# Side-chain substitutions in a minibinder for a Rudanella outer membrane barrel

The target is an outer membrane beta-barrel protein from Rudanella.

Target sequence: MKTYLLGLIYSLTFIVSYAQAQSPSSTRFWVSPGIGKATYPSMMIAMAIEPANTKTILSGRFSVNGEWIMHDTPGIRTAEWGLLYGRRLNNILVSAGVSYLSGAARGNYLYTDPNPYLGTGKVYEKINYKTIGIPMEVRYIAALKHVGIGLTAFGNVNTKRSFIGLNVSLYAGKMK

Starting binder sequence: HHHDDDVDDLLEKLEKDGGGPNEAFTAAAKLTIEAIASDDDEEFLKYAIKLAKLILEMAEKFDQ

Predicted complex (target, then binder):
Amino acid sequence: MKTYLLGLIYSLTFIVSYAQAQSPSSTRFWVSPGIGKATYPSMMIAMAIEPANTKTILSGRFSVNGEWIMHDTPGIRTAEWGLLYGRRLNNILVSAGVSYLSGAARGNYLYTDPNPYLGTGKVYEKINYKTIGIPMEVRYIAALKHVGIGLTAFGNVNTKRSFIGLNVSLYAGKMK
Amino acid sequence: HHHDDDVDDLLEKLEKDGGGPNEAFTAAAKLTIEAIASDDDEEFLKYAIKLAKLILEMAEKFDQ
């Protein structure tokens, strides 16, 4: 828990320091929360730097999708940490990269709770998985100088649980 | 020219046969890589539009 939070803080600090140390006057950078669906409800936080005088995007994303309420036991979940490289043309951004995923799925049925508090009361074996995947995304961003809104089509190809989804995203930073 | 042929063949197969989930995910990954690696803006737009369409079709299918 503390280690993950420190890792996030250091990552954000490094991105900001990098942008400041190497930032020509037209470098873009942004942070983007998004919500949507990838079979299940999905949330994403992304951050990026777009170096001056290039079409290049360097970004990181954290996303989760899964059964968060009103589900049988265990809830199905996937969390993703990705590092992406991409290209922009006008308002269209396309990126892919490498990601680490961890999640939970249901195995064999075990029993039914006669007094269920969640879902139908069915209880299954919990199958945890960890894998490496290929994240991918297309973003369409309508932006002003410091804020924006957009649509994101995203996915991840892996050997355990591939997913595809859509979200609506907000943007804050230096967009233009 | 070989990159276009490979992706176009996969997309055509998906349209005709309906394809499985693995083939759809593979096509999406290839389209993404082709868009990023494209030499000019026209190629970029071609692959980006195809990718967006595929993802929308997959999202509609998987939500049902």

All structures and outcomes here are computed predictions, and binding has not been measured.

Round 1. The substitution D40R changes a binder loop residue that only grazes the target's R87. The variant ranks higher than the starting design and becomes the running best. R40 also just brushes R87, so the contacts do not explain the gain.

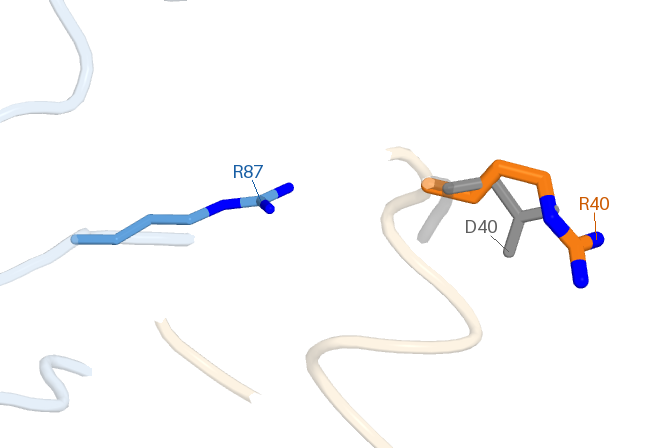
D40R beside target R87, with the old side chain gray, the new one orange and target residues blue. Dashes in these pictures mark polar contacts in a single prediction; some don't hold up in repeat predictions, and the text doesn't count them.

Round 2. D9N alters a position in the binder's first helix with no steady target contact, while L51I alters a third-helix leucine resting on target V138. Predicted affinity is far lower, and both are dropped. The variant has no reliable pose. Isoleucine branches close to the backbone and may fit less well against V138, but the two effects cannot be separated.

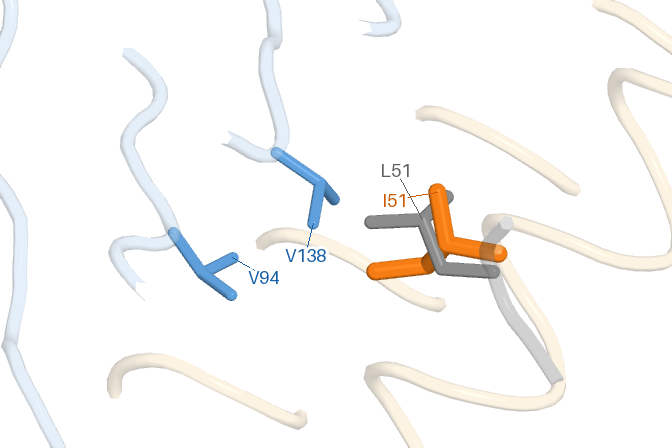
L51I with target V94 and V138.

Round 3. Near the binder's C-terminus, D63Q replaces an aspartate in faint contact with target K37. The change is predicted to be harmful, so the running best keeps D63. Q63 lies against target I164 and hydrogen-bonds to its backbone, which shows that an added hydrogen bond does not guarantee a better design.

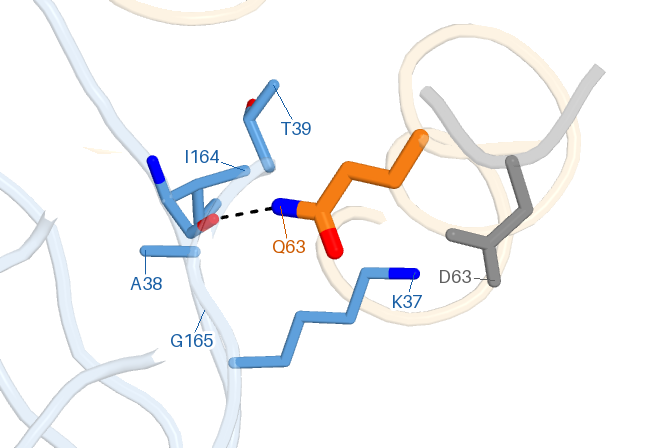
D63Q with target K37, A38, T39 and I164.

Round 4. I55M replaces a third-helix isoleucine that sits against target A153 and I164. This is predicted to destabilize the complex greatly and is set aside. No dependable pose emerges. Methionine is still hydrophobic but is longer and more flexible, so it may not settle into this site with the rest of the binder as it stands.

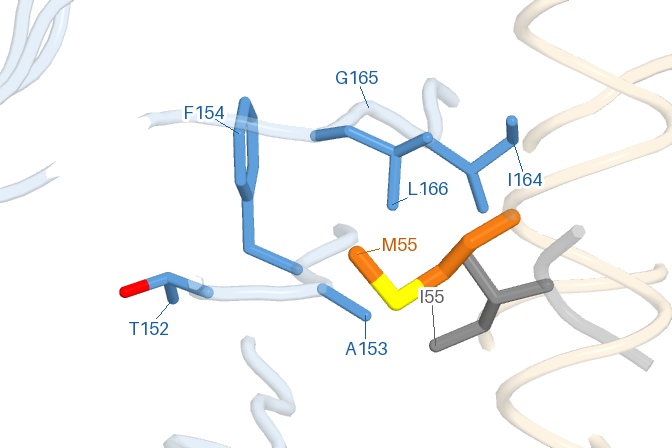
I55M overlaid on the earlier pose, with target A153, F154 and I164.

Round 5. D4E lengthens a first-helix side chain that has no regular partner on the target, and F62Y adds a hydroxyl to a ring that, in the running best, skims target T39. The pair is predicted to be highly damaging and is not kept. With the binder's placement uncertain, the loss cannot be traced to either substitution.

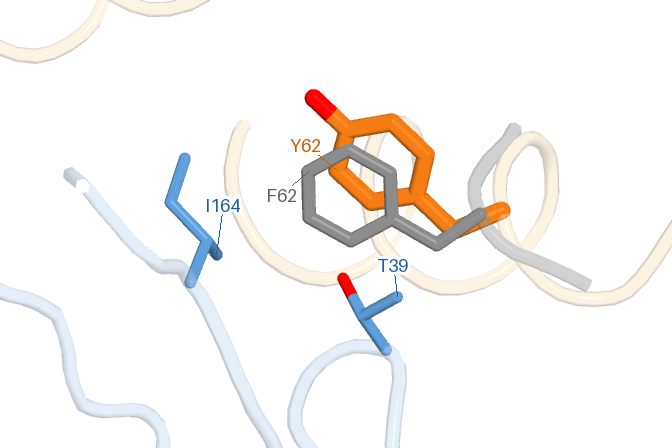
F62Y with target T39 and I164.

Round 6. A37N changes an alanine in the binder's second helix that makes no lasting contact with the target. The design ranks lower, and alanine stays. N37 finds no steady partner either. Asparagine favors helices less than alanine does, so the cost may lie within the binder itself.

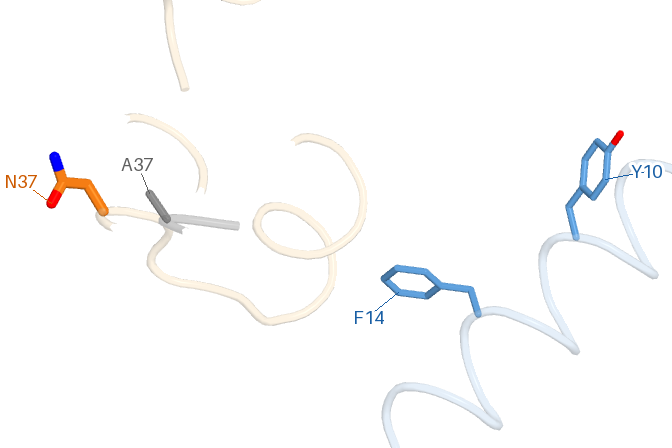
A37N with target Y10 and F14.

Round 7. R40G removes the loop side chain that brushes target R87, and I55Y puts an aromatic ring in place of the isoleucine on target A153 and I164. Together they are predicted to be very harmful, and neither is retained. The model cannot place this variant with confidence. Glycine could loosen the loop or tyrosine could crowd the site, and this round cannot distinguish them.

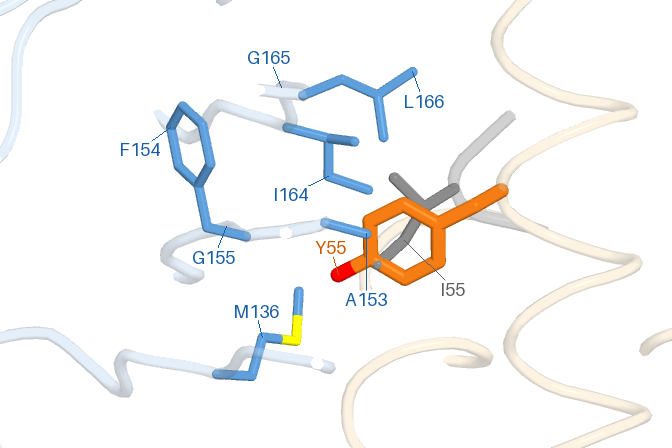
I55Y with target A153, F154, I164 and L166.

Round 8. In the binder's third helix, M58W replaces a methionine lying on target I164. Predicted affinity falls sharply, so M58 remains. No convincing pose is found. A plausible reading is that the broad, rigid indole cannot fit where a flexible chain does.

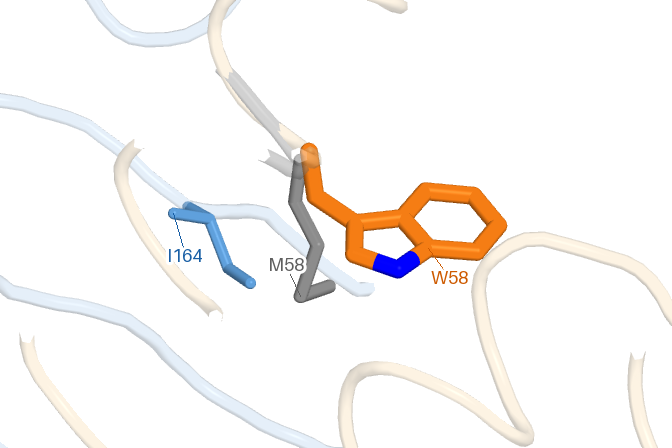
M58W with target I164.

Round 9. D9T changes the first-helix aspartate again, a residue without consistent target contact. The variant ranks far lower and is discarded. Its pose is unresolved, and no lost contact at this position accounts for that. D9 may support the binder's own structure, and the result cautions against blaming L51I alone for round 2.

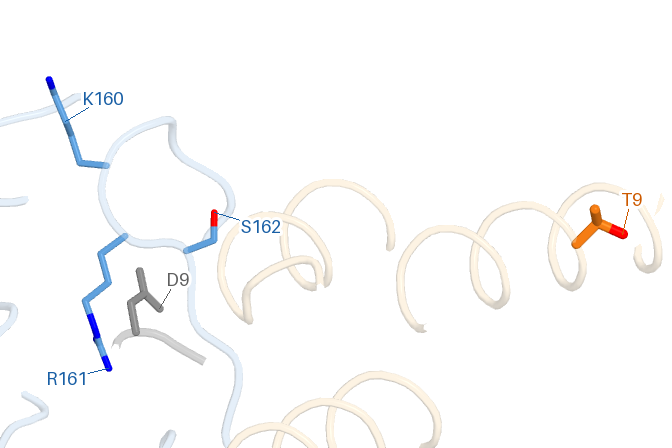
D9T overlaid on the earlier pose, with target K160, R161 and S162.

Round 10. I36L changes a second-helix residue that covers target Y85, G86, V94, S95 and A96, while L45E puts a charge in place of a leucine touching target L89. The combination is predicted to be severely damaging, and the running best stands. There is no trustworthy pose. Either the altered branching at 36 or a carboxylate beside a nonpolar side chain could be responsible.

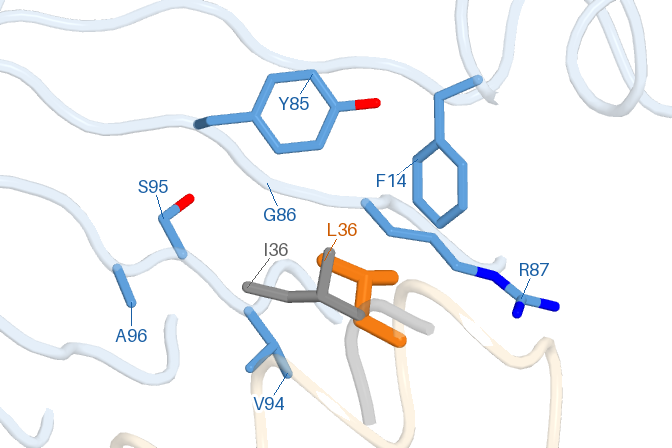
I36L overlaid on the earlier pose, with target Y85, G86, V94, S95 and A96.

Round 11. F25R and I55K make two hydrophobic binder positions positively charged. F25 rests on target V157, S162, F163 and I164, and I55 on target A153 and I164. The pair is predicted to destabilize the complex strongly and is rejected. The binder has no well-defined placement, probably because burying charge against these mostly nonpolar residues is costly, although neither substitution is tested alone.

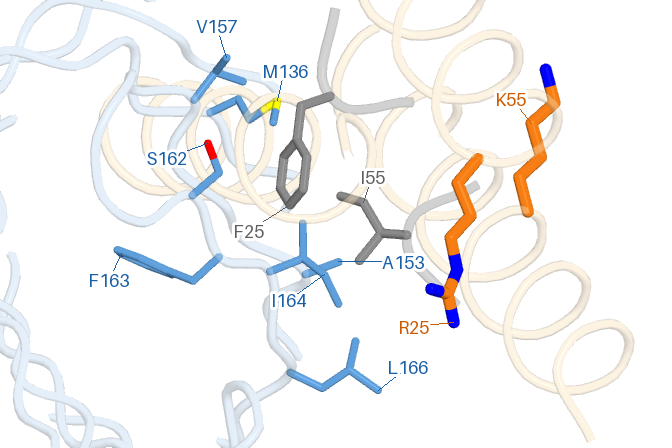
F25R and I55K overlaid on the earlier pose, with target A153, V157, F163 and I164.

Round 12. I36A shortens the side chain spanning target Y85, G86 and V94 to A96, and S38V replaces a loop serine whose backbone hydrogen-bonds to target R87. Predicted affinity is much lower, so both are left behind. No reliable pose results. Alanine would give up packing surface, and valine might distort the loop, but their shares of the loss are unknown.

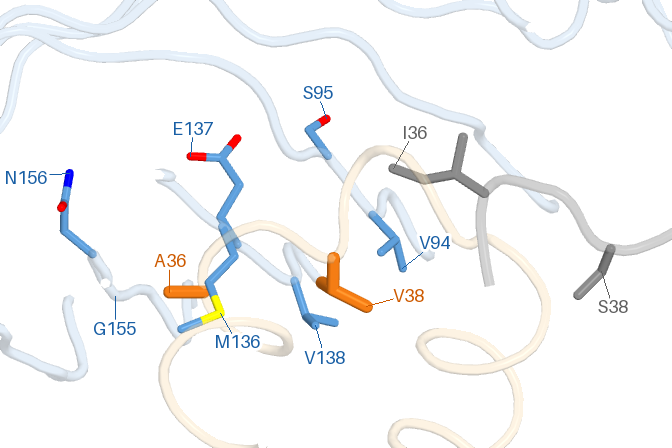
I36A and S38V overlaid on the earlier pose, with target V94, S95, M136 and V138.

Round 13. D4M makes a first-helix position hydrophobic, where the aspartate has no steady contact with the target. This is predicted to be very harmful, and D4 is kept. The pose is uncertain and the contacts offer no explanation. Aspartate often stabilizes the start of a helix, a role that D4E might also have disturbed in round 5.

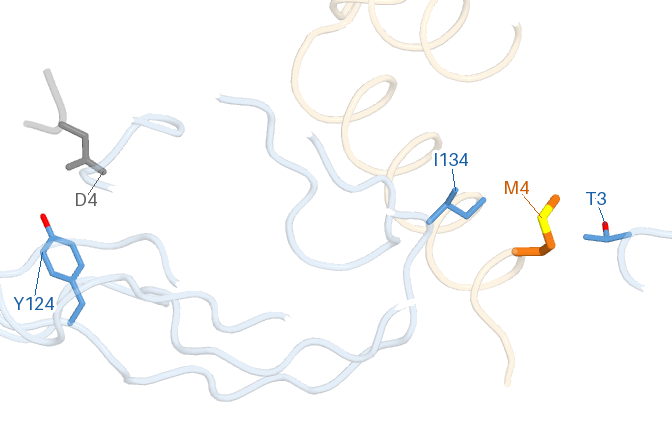
D4M overlaid on the earlier pose, with target T3, Y124 and I134.

Round 14. D39V replaces a binder loop aspartate at the fringe of target R87, and M58Y replaces the methionine on target I164. The variant ranks far below the running best and goes no further. It has no dependable placement. Trouble with a ring at 58 would agree with round 8, though losing the acidic residue near R87 may also matter.

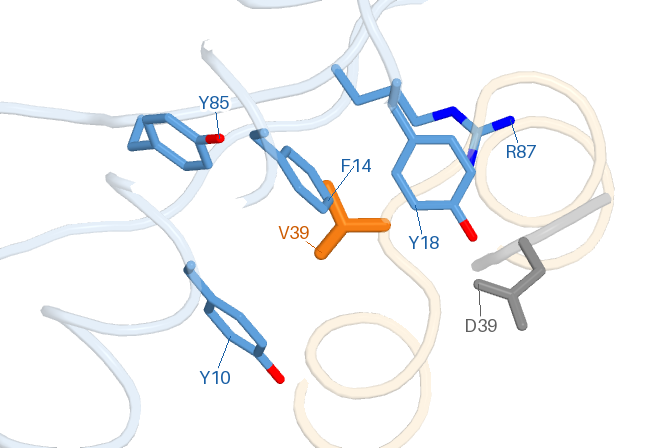
D39V overlaid on the earlier pose, with target Y85 and R87.

Round 15. S38Y enlarges the binder serine whose backbone hydrogen-bonds to target R87. The substitution is predicted to be highly damaging, so serine stays. The model gives no convincing pose. Tyrosine has the same backbone groups, which suggests that the larger side chain, like valine perhaps, interferes with the loop's shape or approach.

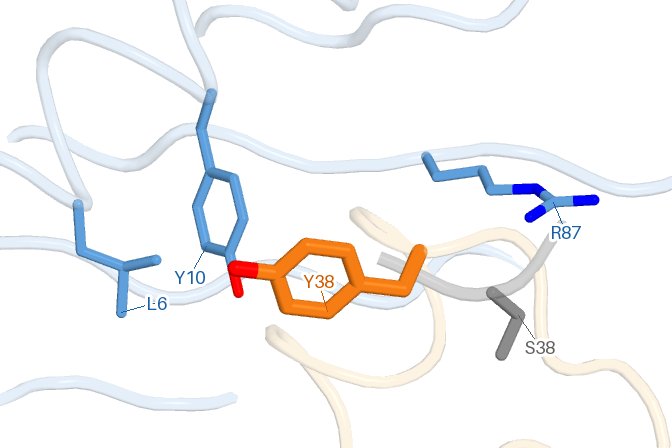
S38Y overlaid on the earlier pose, with target L6, Y10 and R87.

Round 16. F44Y adds a hydroxyl to the third-helix ring nestled among target R87, L89, I92 and V94. Predicted affinity drops steeply, and the running best keeps F44. The variant cannot be placed reliably. In this largely hydrophobic patch, the hydroxyl probably lacks room or a hydrogen-bond partner.

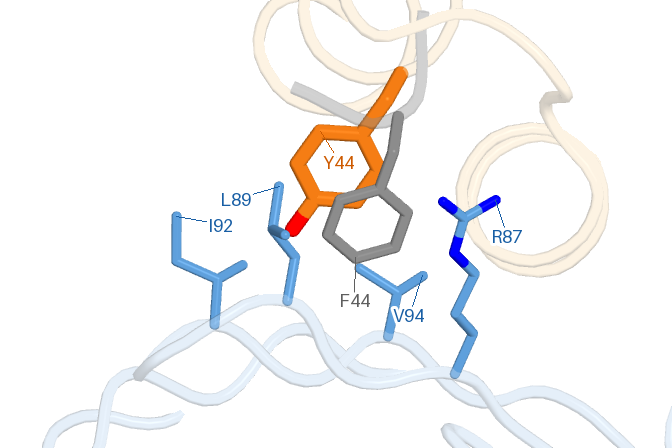
F44Y overlaid on the earlier pose, with target R87, L89, I92 and V94.

Round 17. I55M and D63Q now appear together, replacing the isoleucine on target A153 and I164 and the aspartate that grazes target K37. The pair is predicted to stabilize the complex greatly and joins D40R in the running best. The pose shifts. M55 still touches target A153 and I164 and also reaches F154, while Q63 lies on target A38 and hydrogen-bonds to the backbone of target T39 and I164. Each substitution ranks lower alone, so the gain belongs to the combination, perhaps because the shifted pose accommodates both.

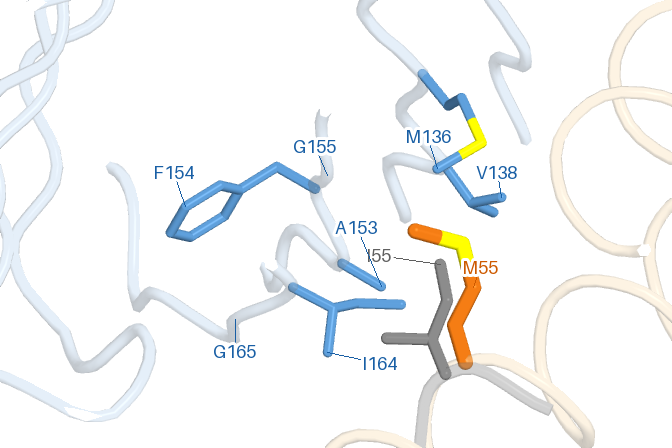
I55M with target A153, F154 and I164.

Round 18. F62S swaps the binder ring that skims target T39 for a small polar side chain. It is predicted to be harmful and is not adopted. S62 hydrogen-bonds to T39 through both its backbone and its side chain, but binder Q63 loses its bond to the T39 backbone. The new bonds apparently fail to make up for that loss and the missing ring.

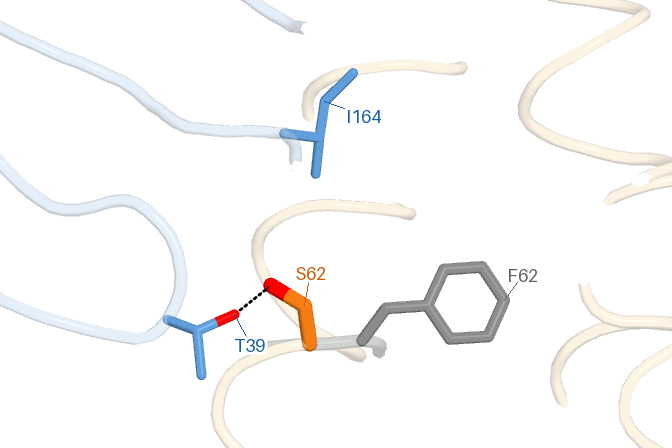
F62S with target T39 and I164.

Round 19. F25Y adds a hydroxyl to the ring on target V157, S162, F163 and I164, and T32F enlarges a second-helix threonine touching target A96 and M136. The design ranks far lower, and neither substitution is carried forward. Y25 keeps the same partners. F32 extends its contacts to target V94, S95, E137 and V138, while binder A35 loses touch with V94. The larger ring may push its helix away, though a cost from the hydroxyl at 25 cannot be excluded.

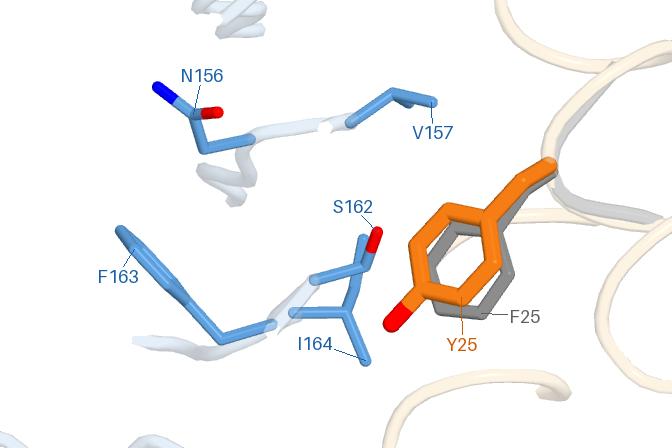
F25Y with target V157, S162, F163 and I164, the old binder overlaid on the new pose.

The best design overall comes from round 17 and carries D40R, I55M and D63Q. It ranks far higher than the starting design, and its interface is predicted with confidence.

Final binder sequence: HHHDDDVDDLLEKLEKDGGGPNEAFTAAAKLTIEAIASDRDEEFLKYAIKLAKLMLEMAEKFQQ

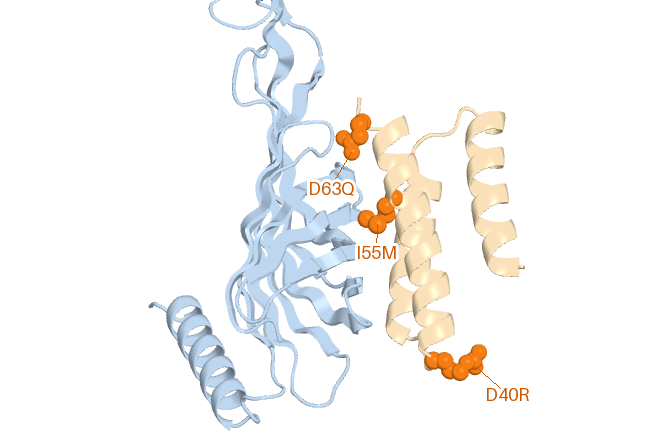
The final complex, with the target pale blue, the binder pale orange and the substituted side chains as orange spheres.

For this target, the predictions favor closely fitted hydrophobic side chains against the barrel's strands. On the binder's second helix, F25 covers target V157 and S162 to I164, and I36 covers target Y85, G86 and V94 to A96. Small residues, A28, T32 and A35, meet target M136, A96 and V94. On the third helix, an unmodified phenylalanine at 44 suits the patch around target L89, I92 and V94. Aliphatic or methionine side chains at binder positions 51, 55, 56, 58 and 59 meet target V138, A153, F154, I164 and L166.

Polar contacts complete the modelled interface. Binder D41 forms salt bridges with target K55 and R87, and the backbone of the small S38 bonds to R87. Binder Q63 bonds to the backbone of target T39 and I164, but is favored only together with M55, and methionine at 55 only together with Q63. Arginine is preferred to aspartate at 40, for reasons the contacts leave open.

The predictions argue against bulky rings at 38 and 58, a hydroxyl at 44 and serine at 62. Less directly, they argue against charge at 25 or 55 and a ring at 32. They also favor keeping binder D4, D9 and A37, even though these make no steady contact with the target.